Shaping a minibinder against a class III aminotransferase

A phenylalanine lies in a loop just beyond the end of a helix, with a leucine and an isoleucine nearby and arginines and glutamines around them. This patch belongs to a class III aminotransferase from Oceanospirillales, possibly a single domain of the enzyme, and it is the target for an 86-residue minibinder. Every structure and every effect on binding described here comes from computer prediction, with nothing measured in the lab.

Target sequence: MTVDPTLPPALIIVAPNGARRGRDDHGRLPLSPDDMAECAALCQEAGAAMIHMHARDDEGRHSLDPDLNRRFIDRVKDTVGDNLIIQMTTEAVGQYTPAQQMASVRKVIPDAVSLAIAELLPVSEGEGKSMQGDRDIQGVGEFLAWVSESGILPQYILYDVHDVQRYHQLKMSGFIPSTGHHLLFVIGRRGQGSPADLATMLAAHCDDTPWAVCGFGALEYPVCMGALAMGGDVRVGFENNLLLNHGDTAPDNAALVQQVAGIARQLNRPILNALEARHRLLK

Starting binder: MSSADVEWLTDEEILTEEQAEELREEVKEAVEKYPGNKYILVEVDLEDKDGEPISQVILTKTEEEGSYTAVILMADGESYLAQIKL

Here is the predicted structure of the unmutated complex.
Amino acid sequence: MTVDPTLPPALIIVAPNGARRGRDDHGRLPLSPDDMAECAALCQEAGAAMIHMHARDDEGRHSLDPDLNRRFIDRVKDTVGDNLIIQMTTEAVGQYTPAQQMASVRKVIPDAVSLAIAELLPVSEGEGKSMQGDRDIQGVGEFLAWVSESGILPQYILYDVHDVQRYHQLKMSGFIPSTGHHLLFVIGRRGQGSPADLATMLAAHCDDTPWAVCGFGALEYPVCMGALAMGGDVRVGFENNLLLNHGDTAPDNAALVQQVAGIARQLNRPILNALEARHRLLK
Amino acid sequence: MSSADVEWLTDEEILTEEQAEELREEVKEAVEKYPGNKYILVEVDLEDKDGEPISQVILTKTEEEGSYTAVILMADGESYLAQIKL
């Protein structure tokens, strides 16, 4: 009898802009469709198979406007073709309701989408009242089923052990479709946390659903190293972190991708291309 | 009036028999309010055995008539899974 120590091929995701940073934070943060397309090409060459992007309006603000998101997606696709999976954000940023998030996705019909279940299913703060966004649980359930049936690759965003537990229970109940999705474990969002938080969240992850990690700031590199060693996937980029491992400002998003591609190679993990990633994740 | 009417699928049974029957009655009312819905939010003013408030209950209809799987989220962030038969 032998133990097979082989780790699965790794998915590298780049998140090059987020909702909050601008050119004052980094001169090469992509804000226009052309910026994003250039960034996407460089990151794909560096080893990324997926890009998590935020469309930005003419004032540089995060937007879920469907026409703007389509414009960003089309511009990136013209440059990288099928060599990169393009993941649309639905981040609410305290501005968009669940109904608006879902409506944008239905109009855009992206290849992949990022979804925070807590934003789609808000709970009350104090006194049992829910945050007003959308109390249409039937509509949310129908939306998640529609995403799955439409061949859109969802990634569910999980911030702590309770989110992981809740995700699994919603999946076991049939509210979240059981297959054909990816997970993102987010470490250090509020300036607290350590790489050990990844281990805590993984202890609650009770099946083999594929997962990635991202970390804020100085946590990005060590949590991604830990994830790669444990057979997980990684997300890096200026949405979460501007610095290389040694503390110097990264010259661009592709430099952050190169860092984690290097870790994967040291571990003898093959790096997935976009076609391979879709086949693994949409089963 | 069967103890099988609320069956816990997570390890811990968090409600007394009286609390479980109260939840079941709230579920019944919610289901009647939304006939034909597969997914139903149940708003309850209930606590568990230890006094922790329930913050959200989401039902998903099963293949069996009158049967729902409930995801129960507590105010402290813990969550539980139960099968509820009406």
């Amino acid at each position: 009898m032998t133990v097979d120590p082989t780790l699965p091929p790794a998915l590298i995701i780049v998140a090059p802009n987020g909702a909050r940073r601008g050119r004052d934070d980094h001169g090469r943060l992509p804000l226009s469709p052309d910026d994003m397309a250039e960034c996407a090409a460089l990151c794909q060459e560096a080893g990324a198979a997926m890009i998590h992007m935020h469309a930005r309006d003419d004032e540089g603000r995060h937007s879920l406007d469907p026409d703007l998101n389509r414009r960003f997606i089309d511009r990136v696709k013209d440059t990288v073709g099928d060599n990169l999976i393009i993941q649309m954000t639905t981040e609410a940023v305290g501005q968009y309701t669940p109904a608006q998030q879902m409506a944008s996705v239905r109009k855009v019909i992206p290849d992949a989408v990022s979804l925070a279940i807590a934003e789609l299913l808000p709970v009350s703060e104090g006194e049992g009242k829910s945050m007003q966004g959308d109390r249409d649980i039937q509509g949310v359930g129908e939306f998640l089923a529609w995403v799955s049936e439409s061949g859109i690759l969802p990634q569910y965003i999980l911030y702590d052990v309770h989110d992981v537990q809740r995700y699994h229970q919603l999946k076991m109940s049939g509210f979240i479709p059981s297959t054909g999705h990816h997970l993102l474990f987010v470490i250090g969002r509020r300036g607290q946390g350590s790489p050990a938080d990844l281990a805590t969240m993984l202890a609650a992850h009770c099946d083999d659903t594929p997962w990635a990690v991202c970390g804020f700031g100085a946590l990005e590199y060590p949590v991604c190293m830990g994830a790669l060693a444990m057979g997980g996937d990684v997300r890096v980029g200026f949405e979460n972190n501007l610095l290389l491992n040694h503390g110097d400002t990264a010259p661009d998003n592709a430099a952050l991708v190169q860092q984690v591609a290097g870790i994967a190679r040291q571990l003898n993990r093959p790096i997935l291309n976009a076609l391979e990633a879709r086949h693994r994740l949409l089963k | 009036m069967s103890s099988a009417d609320v069956e816990w699928l997570t390890d811990e049974e968090i409600l007394t028999e009286e609390q479980a029957e109260e939840l079941r009655e709230e579920v019944k009312e919610a289901v009647e309010k939304y006939p034909g819905n597969k997914y139903i939010l149940v708003e309850v003013d209930l606590e568990d055995k230890d006094g922790e408030p329930i913050s959200q209950v989401i039902l998903t209809k099963t293949e069996e008539e009158g049967s729902y799987t409930a995801v129960i989220l507590m105010a402290d962030g813990e969550s539980y899974l139960a099968q509820i038969k009406l």

The binder meets the target mainly through its β-strands. Its Tyr39 and Ile58 rest against the target's Ile137 and Phe175, while its Val71, Leu73 and the stretch from Glu78 to Leu81 follow the target helix running from His162 to Ser173. Each variant is compared with the parent, meaning the best design so far. Replacements are always in the binder, and the partners they touch are in the target.

1. What do Ser55Ile and Ser79Asn do together? Result: the variant ranks about level with the parent, which stays. Isoleucine at 55, on strand 3, settles against the target's Val123, which the serine only grazed. On strand 5, Ser79 gives up its hydrogen bonds to Gln169, and the asparagine leans on Arg166 instead. The backbone bond from the binder's Tyr80 to Gln169 also goes, while its Leu41 gains contact with Arg135. Added packing may be offsetting lost hydrogen bonds.

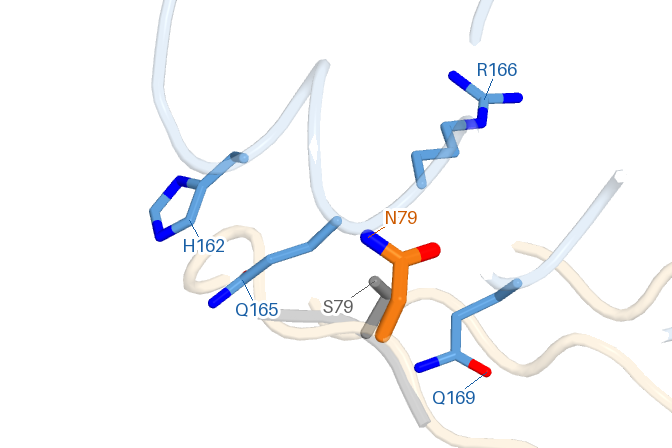
Ser79Asn near the target's His162, Gln165, Arg166 and Gln169, with the old side chain in gray, the new one in orange and target residues in blue. Each close-up shows one of several predicted models, with close polar atoms joined by dashes; only those that persist from model to model count as bonds in the text.

2. How does Ala75Glu fare? Result: the replacement is predicted to be harmless but no help, and it is not kept. Position 75 is in a loop, and neither side chain holds a lasting contact with the target. The binder's Leu41 again picks up Arg135, but the new charge has no partner, which probably explains the indifference.

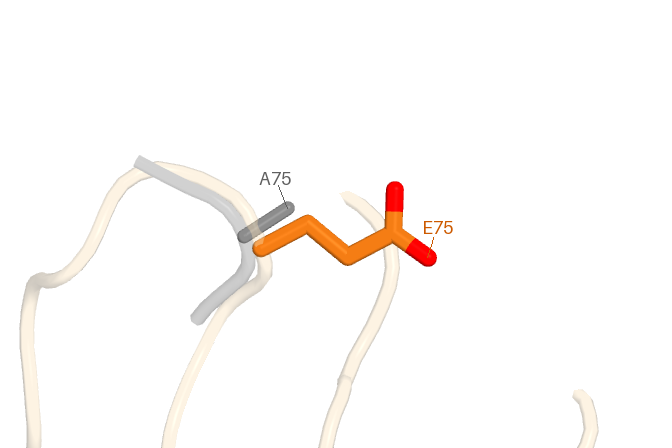
Ala75Glu, with no target residue close enough to be drawn.

3. What happens with Glu78Gly? Result: the variant ranks higher and becomes the parent. Glu78, on strand 5, hydrogen-bonds to the target's His162, whereas glycine hardly reaches it. The bond from the binder's Gln56 to Arg166 disappears too. These losses do not explain a gain, though glycine's flexibility might let the strand sit more comfortably against the helix.

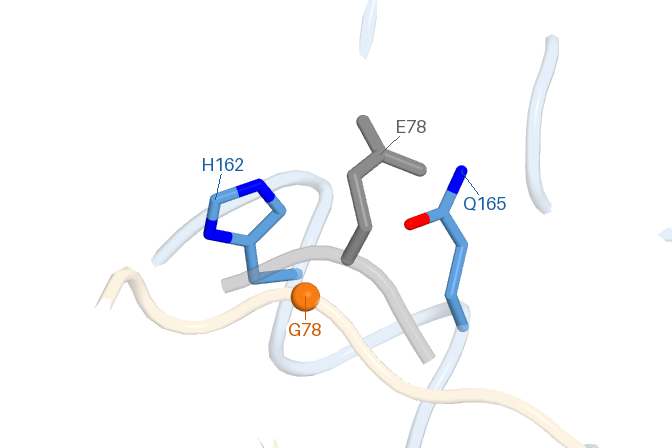
Glu78Gly beside the target's His162 and Gln165.

4. What comes of Tyr39Gln with Asp76Tyr? Result: this variant is far less likely to bind, by the model, and is dropped. On strand 2, the Tyr39 ring covers the target's Ile137, Gln138, Gly141 and Phe175. Glutamine keeps the backbone bond to Gln138 and still touches Ile137 and Phe175, but no longer packs against Gln138 or Gly141. In the loop, Tyr76 makes a contact with His162 that aspartate scarcely had. A helical glycine leaves a flat spot well suited to a ring, so losing Tyr39 is a plausible cause, although the two replacements are not separated.

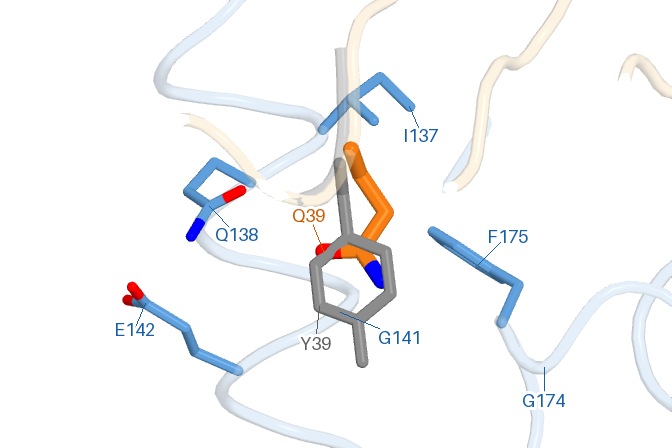
Tyr39Gln among the target's Ile137, Gln138, Gly141, Glu142 and Phe175.

5. What is the effect of Glu43Asp and Thr69Lys? Result: the pair is expected to enhance affinity, and both are carried forward. Glu43, in a loop, pairs with the target's Arg135 in the starting design but has no stable partner in the current parent. The shorter aspartate restores that salt bridge. On strand 4, lysine keeps the threonine's contact with Ser173 and reaches the backbone of Met172 with a hydrogen bond. Carbonyls at the end of a helix are natural partners for lysine, but either replacement could account for the gain.

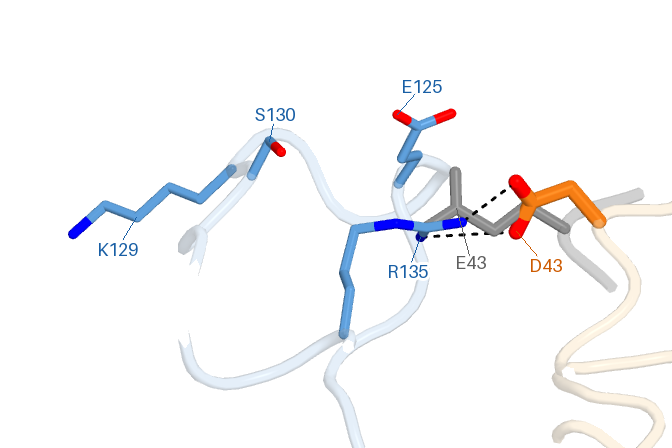
Glu43Asp with the target's Glu125, Lys129, Ser130 and Arg135.

6. How do Asp76Asn and Leu81Tyr compare with the parent? Result: they rank lower and are set aside. Position 76 stays at the fringe of His162. Tyr81, on strand 5, retains the leucine's contacts with Gln169, Met172 and Ser173 and adds hydrogen bonds to the backbone of the latter two. The binder's Gly77 gains a backbone bond to Arg166, but Lys69 loses its bond to Met172, Thr10 leaves Gln169 and Ser79 stops packing against Arg166. The larger ring may be displacing its neighbors, though the lost charge at 76 could also matter.

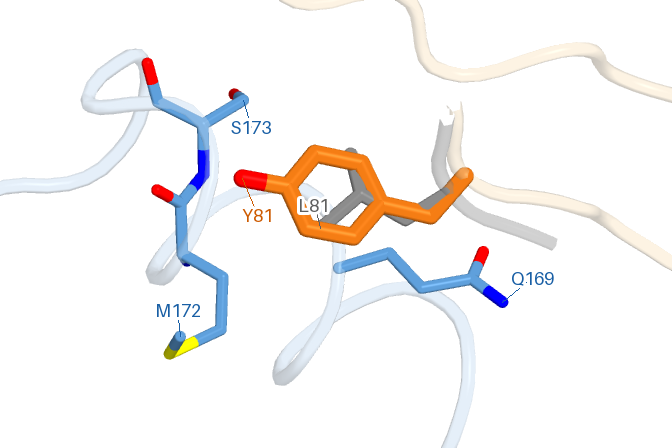
Leu81Tyr next to the target's Gln169, Met172 and Ser173.

7. What about Leu41Met, Lys69Val, Gly77Ala and Ser79Thr? Result: the set is predicted to be very harmful, so the parent stands. Methionine at 41, on strand 2, keeps Ile137 and trades Pro122 for Arg135. Val69 still touches Ser173 but has no side-chain donor for the Met172 backbone. Ala77 and Thr79 lie against the target helix without the earlier hydrogen bonds to His162 and Gln169. The binder's Gln56 regains its bond to Arg166, while Thr10 and Leu73 lose their contacts with that helix. The weakened hydrogen bonding along it is a reasonable suspect, but no single replacement can be blamed.

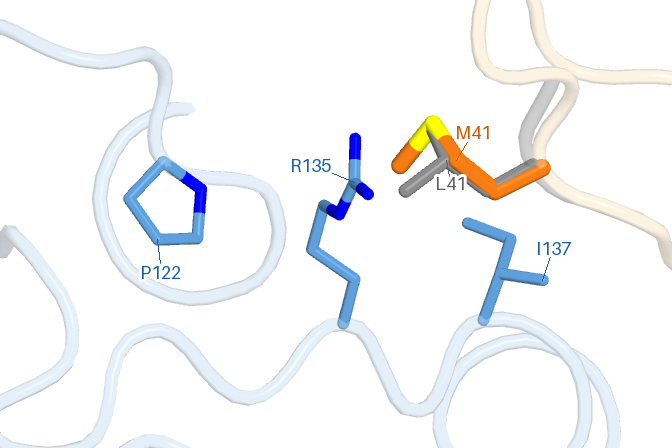
Leu41Met near the target's Pro122, Arg135 and Ile137.

8. Where do Met1Ser, Leu41Glu, Gln56Tyr and Leu73Phe lead? Result: this variant is more likely to bind, by the model, and the next parent inherits all four. Position 1 stays clear of the target. Glu41 gives up Pro122 but keeps Ile137 and forms a salt bridge with Arg135. On strand 3, Gln56 bonds to the backbone of Pro122, whereas tyrosine bonds to that of Leu121 as well and lies against Arg135 and Ile137. On strand 4, Phe73 extends the leucine's contact with Arg166 to Leu121, Val123 and Leu170. Smaller shifts include the binder's Tyr39 reaching Glu142 and its Lys38 losing a backbone bond to Gln138. The rings appear to fill space while the acid complements the arginine, but the credit belongs to the group.

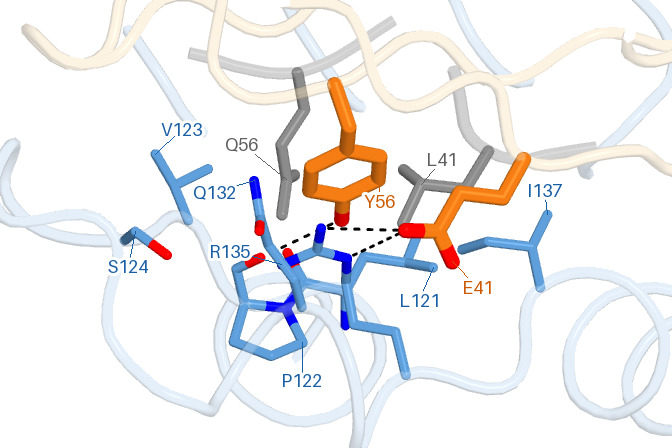
Gln56Tyr and Leu41Glu with the target's Leu121, Pro122, Val123, Arg135 and Ile137.

9. What follows from Tyr39Asn, Ser55Val, Val71Pro and Asp76Thr? Result: the variant ranks far lower and is discarded. The model cannot place it reliably on the target, so its new contacts are unknown. In the parent, Ser55 and Asp76 are peripheral, Tyr39 covers a broad patch, and Val71 on strand 4 touches Gln169 and Leu170. Asparagine is much smaller than tyrosine, and proline lacks the backbone NH used in strand pairing, so either could be responsible.

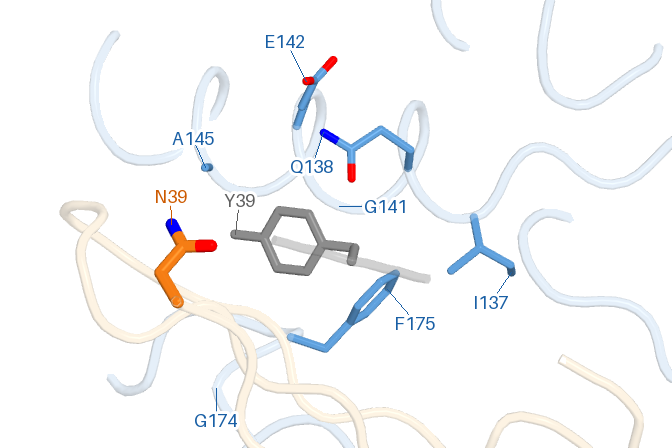
Tyr39Asn, with the variant laid onto the parent's pose, near the target's Ile137, Gln138, Gly141 and Phe175.

10. How do Asn37Tyr and Tyr39Phe perform? Result: predicted affinity is essentially unchanged, and the parent is retained. Loop position 37 touches the target's Gln138 with either side chain. Phe39 loses Ile137 and Glu142 but preserves the backbone bond to Gln138 and the packing against Gln138, Gly141 and Phe175. Set beside the glutamine and asparagine variants, this suggests that the ring matters more than its hydroxyl.

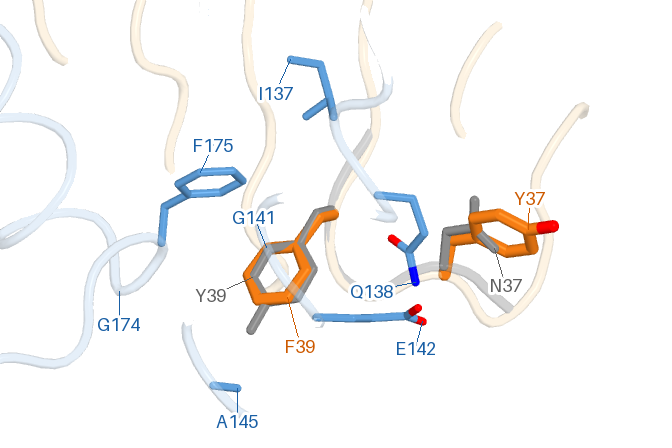
Tyr39Phe and Asn37Tyr with the target's Ile137, Gln138, Gly141, Glu142 and Phe175.

11. What do Phe73Asp and Ala75Glu bring? Result: the ranking hardly moves, and neither is adopted. Asp73 gives up the ring's contacts with Leu121 and Leu170 but stays against Val123 and forms a salt bridge with Arg166. The binder's Tyr56 also bonds to that arginine, while Gly77 loses its backbone bonds to the helix. Position 75 only brushes Val123 and Ser124, before and after. Position 73 faces both nonpolar side chains and a positive charge, so it can apparently exchange packing for charge pairing.

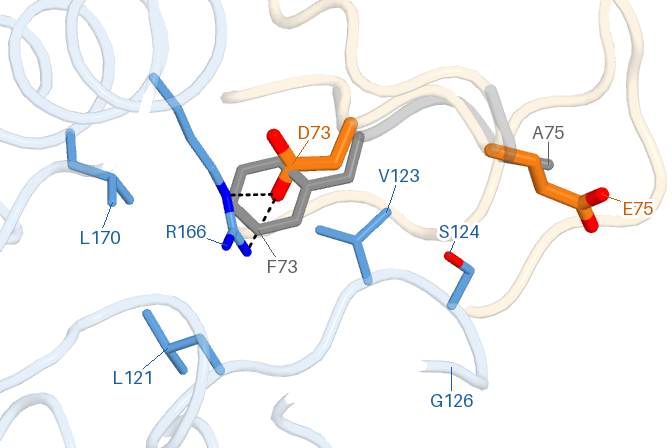
Phe73Asp and Ala75Glu near the target's Leu121, Val123, Ser124, Arg166 and Leu170.

12. What is the outcome of Glu41Asp with Val71Gln? Result: the combination is expected to reduce affinity and goes no further. Asp41 keeps the salt bridge to Arg135 and the contact with Ile137, but no longer lies along the arginine. Gln71 retains the valine's partners and adds hydrogen bonds to Gln169 and the Arg166 backbone, while the binder's Phe73 loses Leu170. The new bonds may not repay the cost of putting an amide beside a leucine, or the shorter acid may fit less well.

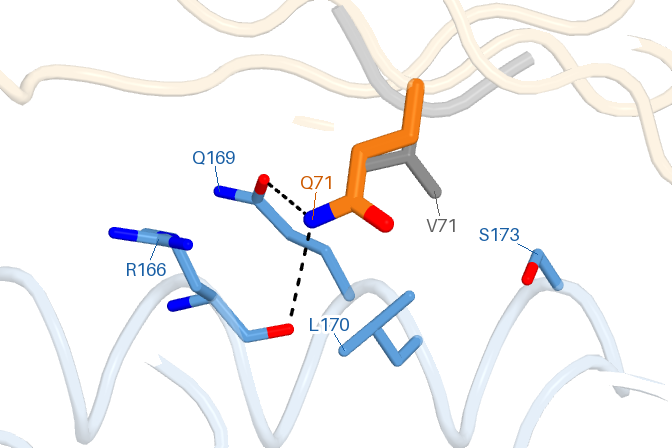
Val71Gln with the target's Arg166, Gln169, Leu170 and Ser173.

13. What does Ile58Glu do alone? Result: it is predicted to be severely harmful and is not carried forward. Ile58, on strand 3, sits among the target's Leu121, Ile137 and Phe175, and glutamate holds only Ile137. The binder's nearby Tyr56 also loses Ile137 and its bond to Pro122. A carboxylate is costly to pull out of water, and this nonpolar cluster offers it no countercharge, which likely explains the fall.

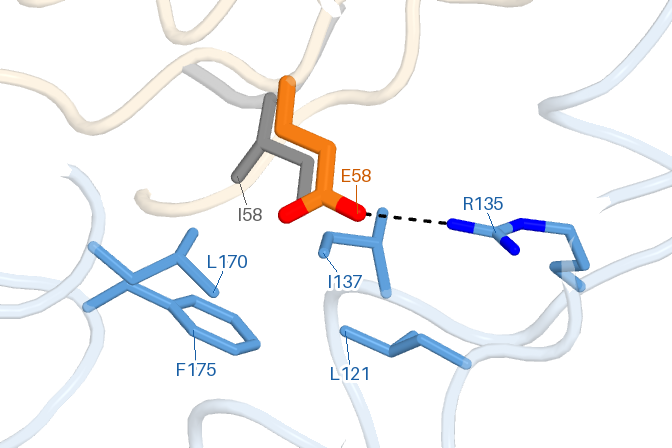
Ile58Glu among the target's Leu121, Arg135, Ile137, Leu170 and Phe175.

14. How do Thr10Ser, Tyr56His, Phe73Ile and Ser79Val turn out? Result: they rank far below the parent, which remains in place. Loop residue 10 slips almost off Gln169. His56 touches only Val123, abandoning the tyrosine's backbone partners and its packing, and Ile73 reaches only Arg166. Val79 lies against Gln165, Arg166 and Gln169 without the serine's hydrogen bonds. The binder's Asp43 also loses its salt bridge, and Tyr80 its backbone bond to Gln169. Several parts of the interface loosen together, so the cause cannot be narrowed to one.

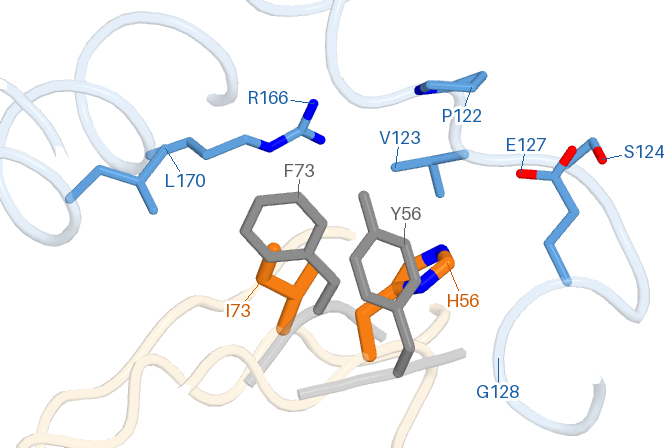
Tyr56His and Phe73Ile near the target's Pro122, Val123, Ser124, Arg166 and Leu170.

The best design overall is variant 8, carrying Met1Ser, Leu41Glu, Glu43Asp, Gln56Tyr, Thr69Lys, Leu73Phe and Glu78Gly. It ranks far higher than the start, and its interface is predicted with confidence.

Final binder: SSSADVEWLTDEEILTEEQAEELREEVKEAVEKYPGNKYIEVDVDLEDKDGEPISYVILTKTEEEGSYKAVIFMADGGSYLAQIKL

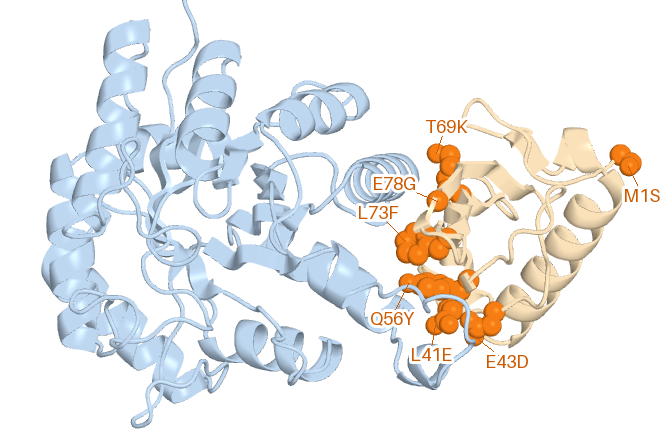
The whole final complex, with the target in pale blue, the binder in pale orange and side chains that differ from the start as orange spheres.

What does this target want from a binder? The predictions favor a nonpolar center, most clearly isoleucine at binder position 58 against the target's Leu121, Ile137 and Phe175. With less certainty, since these positions changed in groups, they favor an aromatic ring at 39 over Gly141, tyrosine at 56 reaching the Leu121–Pro122 backbone, and Glu41 and Asp43 facing Arg135. Along the target helix, the favored binder has Lys69, Val71 and Leu81, with either phenylalanine or aspartate at 73 to meet Arg166. Small residues at 77 to 79 appear to suit it, with glycine at 78 helpful in its own right and Ser79 bonding to Gln169.

The predictions argue most firmly against a negative charge at 58. They also caution against small polar residues at 39, proline or glutamine at 71, and β-branched residues at 79. Asp76 is best left alone, since every variant replacing it ranks lower, though always alongside other changes. Extra hydrogen bonds are no guarantee of higher predicted affinity here, especially when neighboring contacts give way.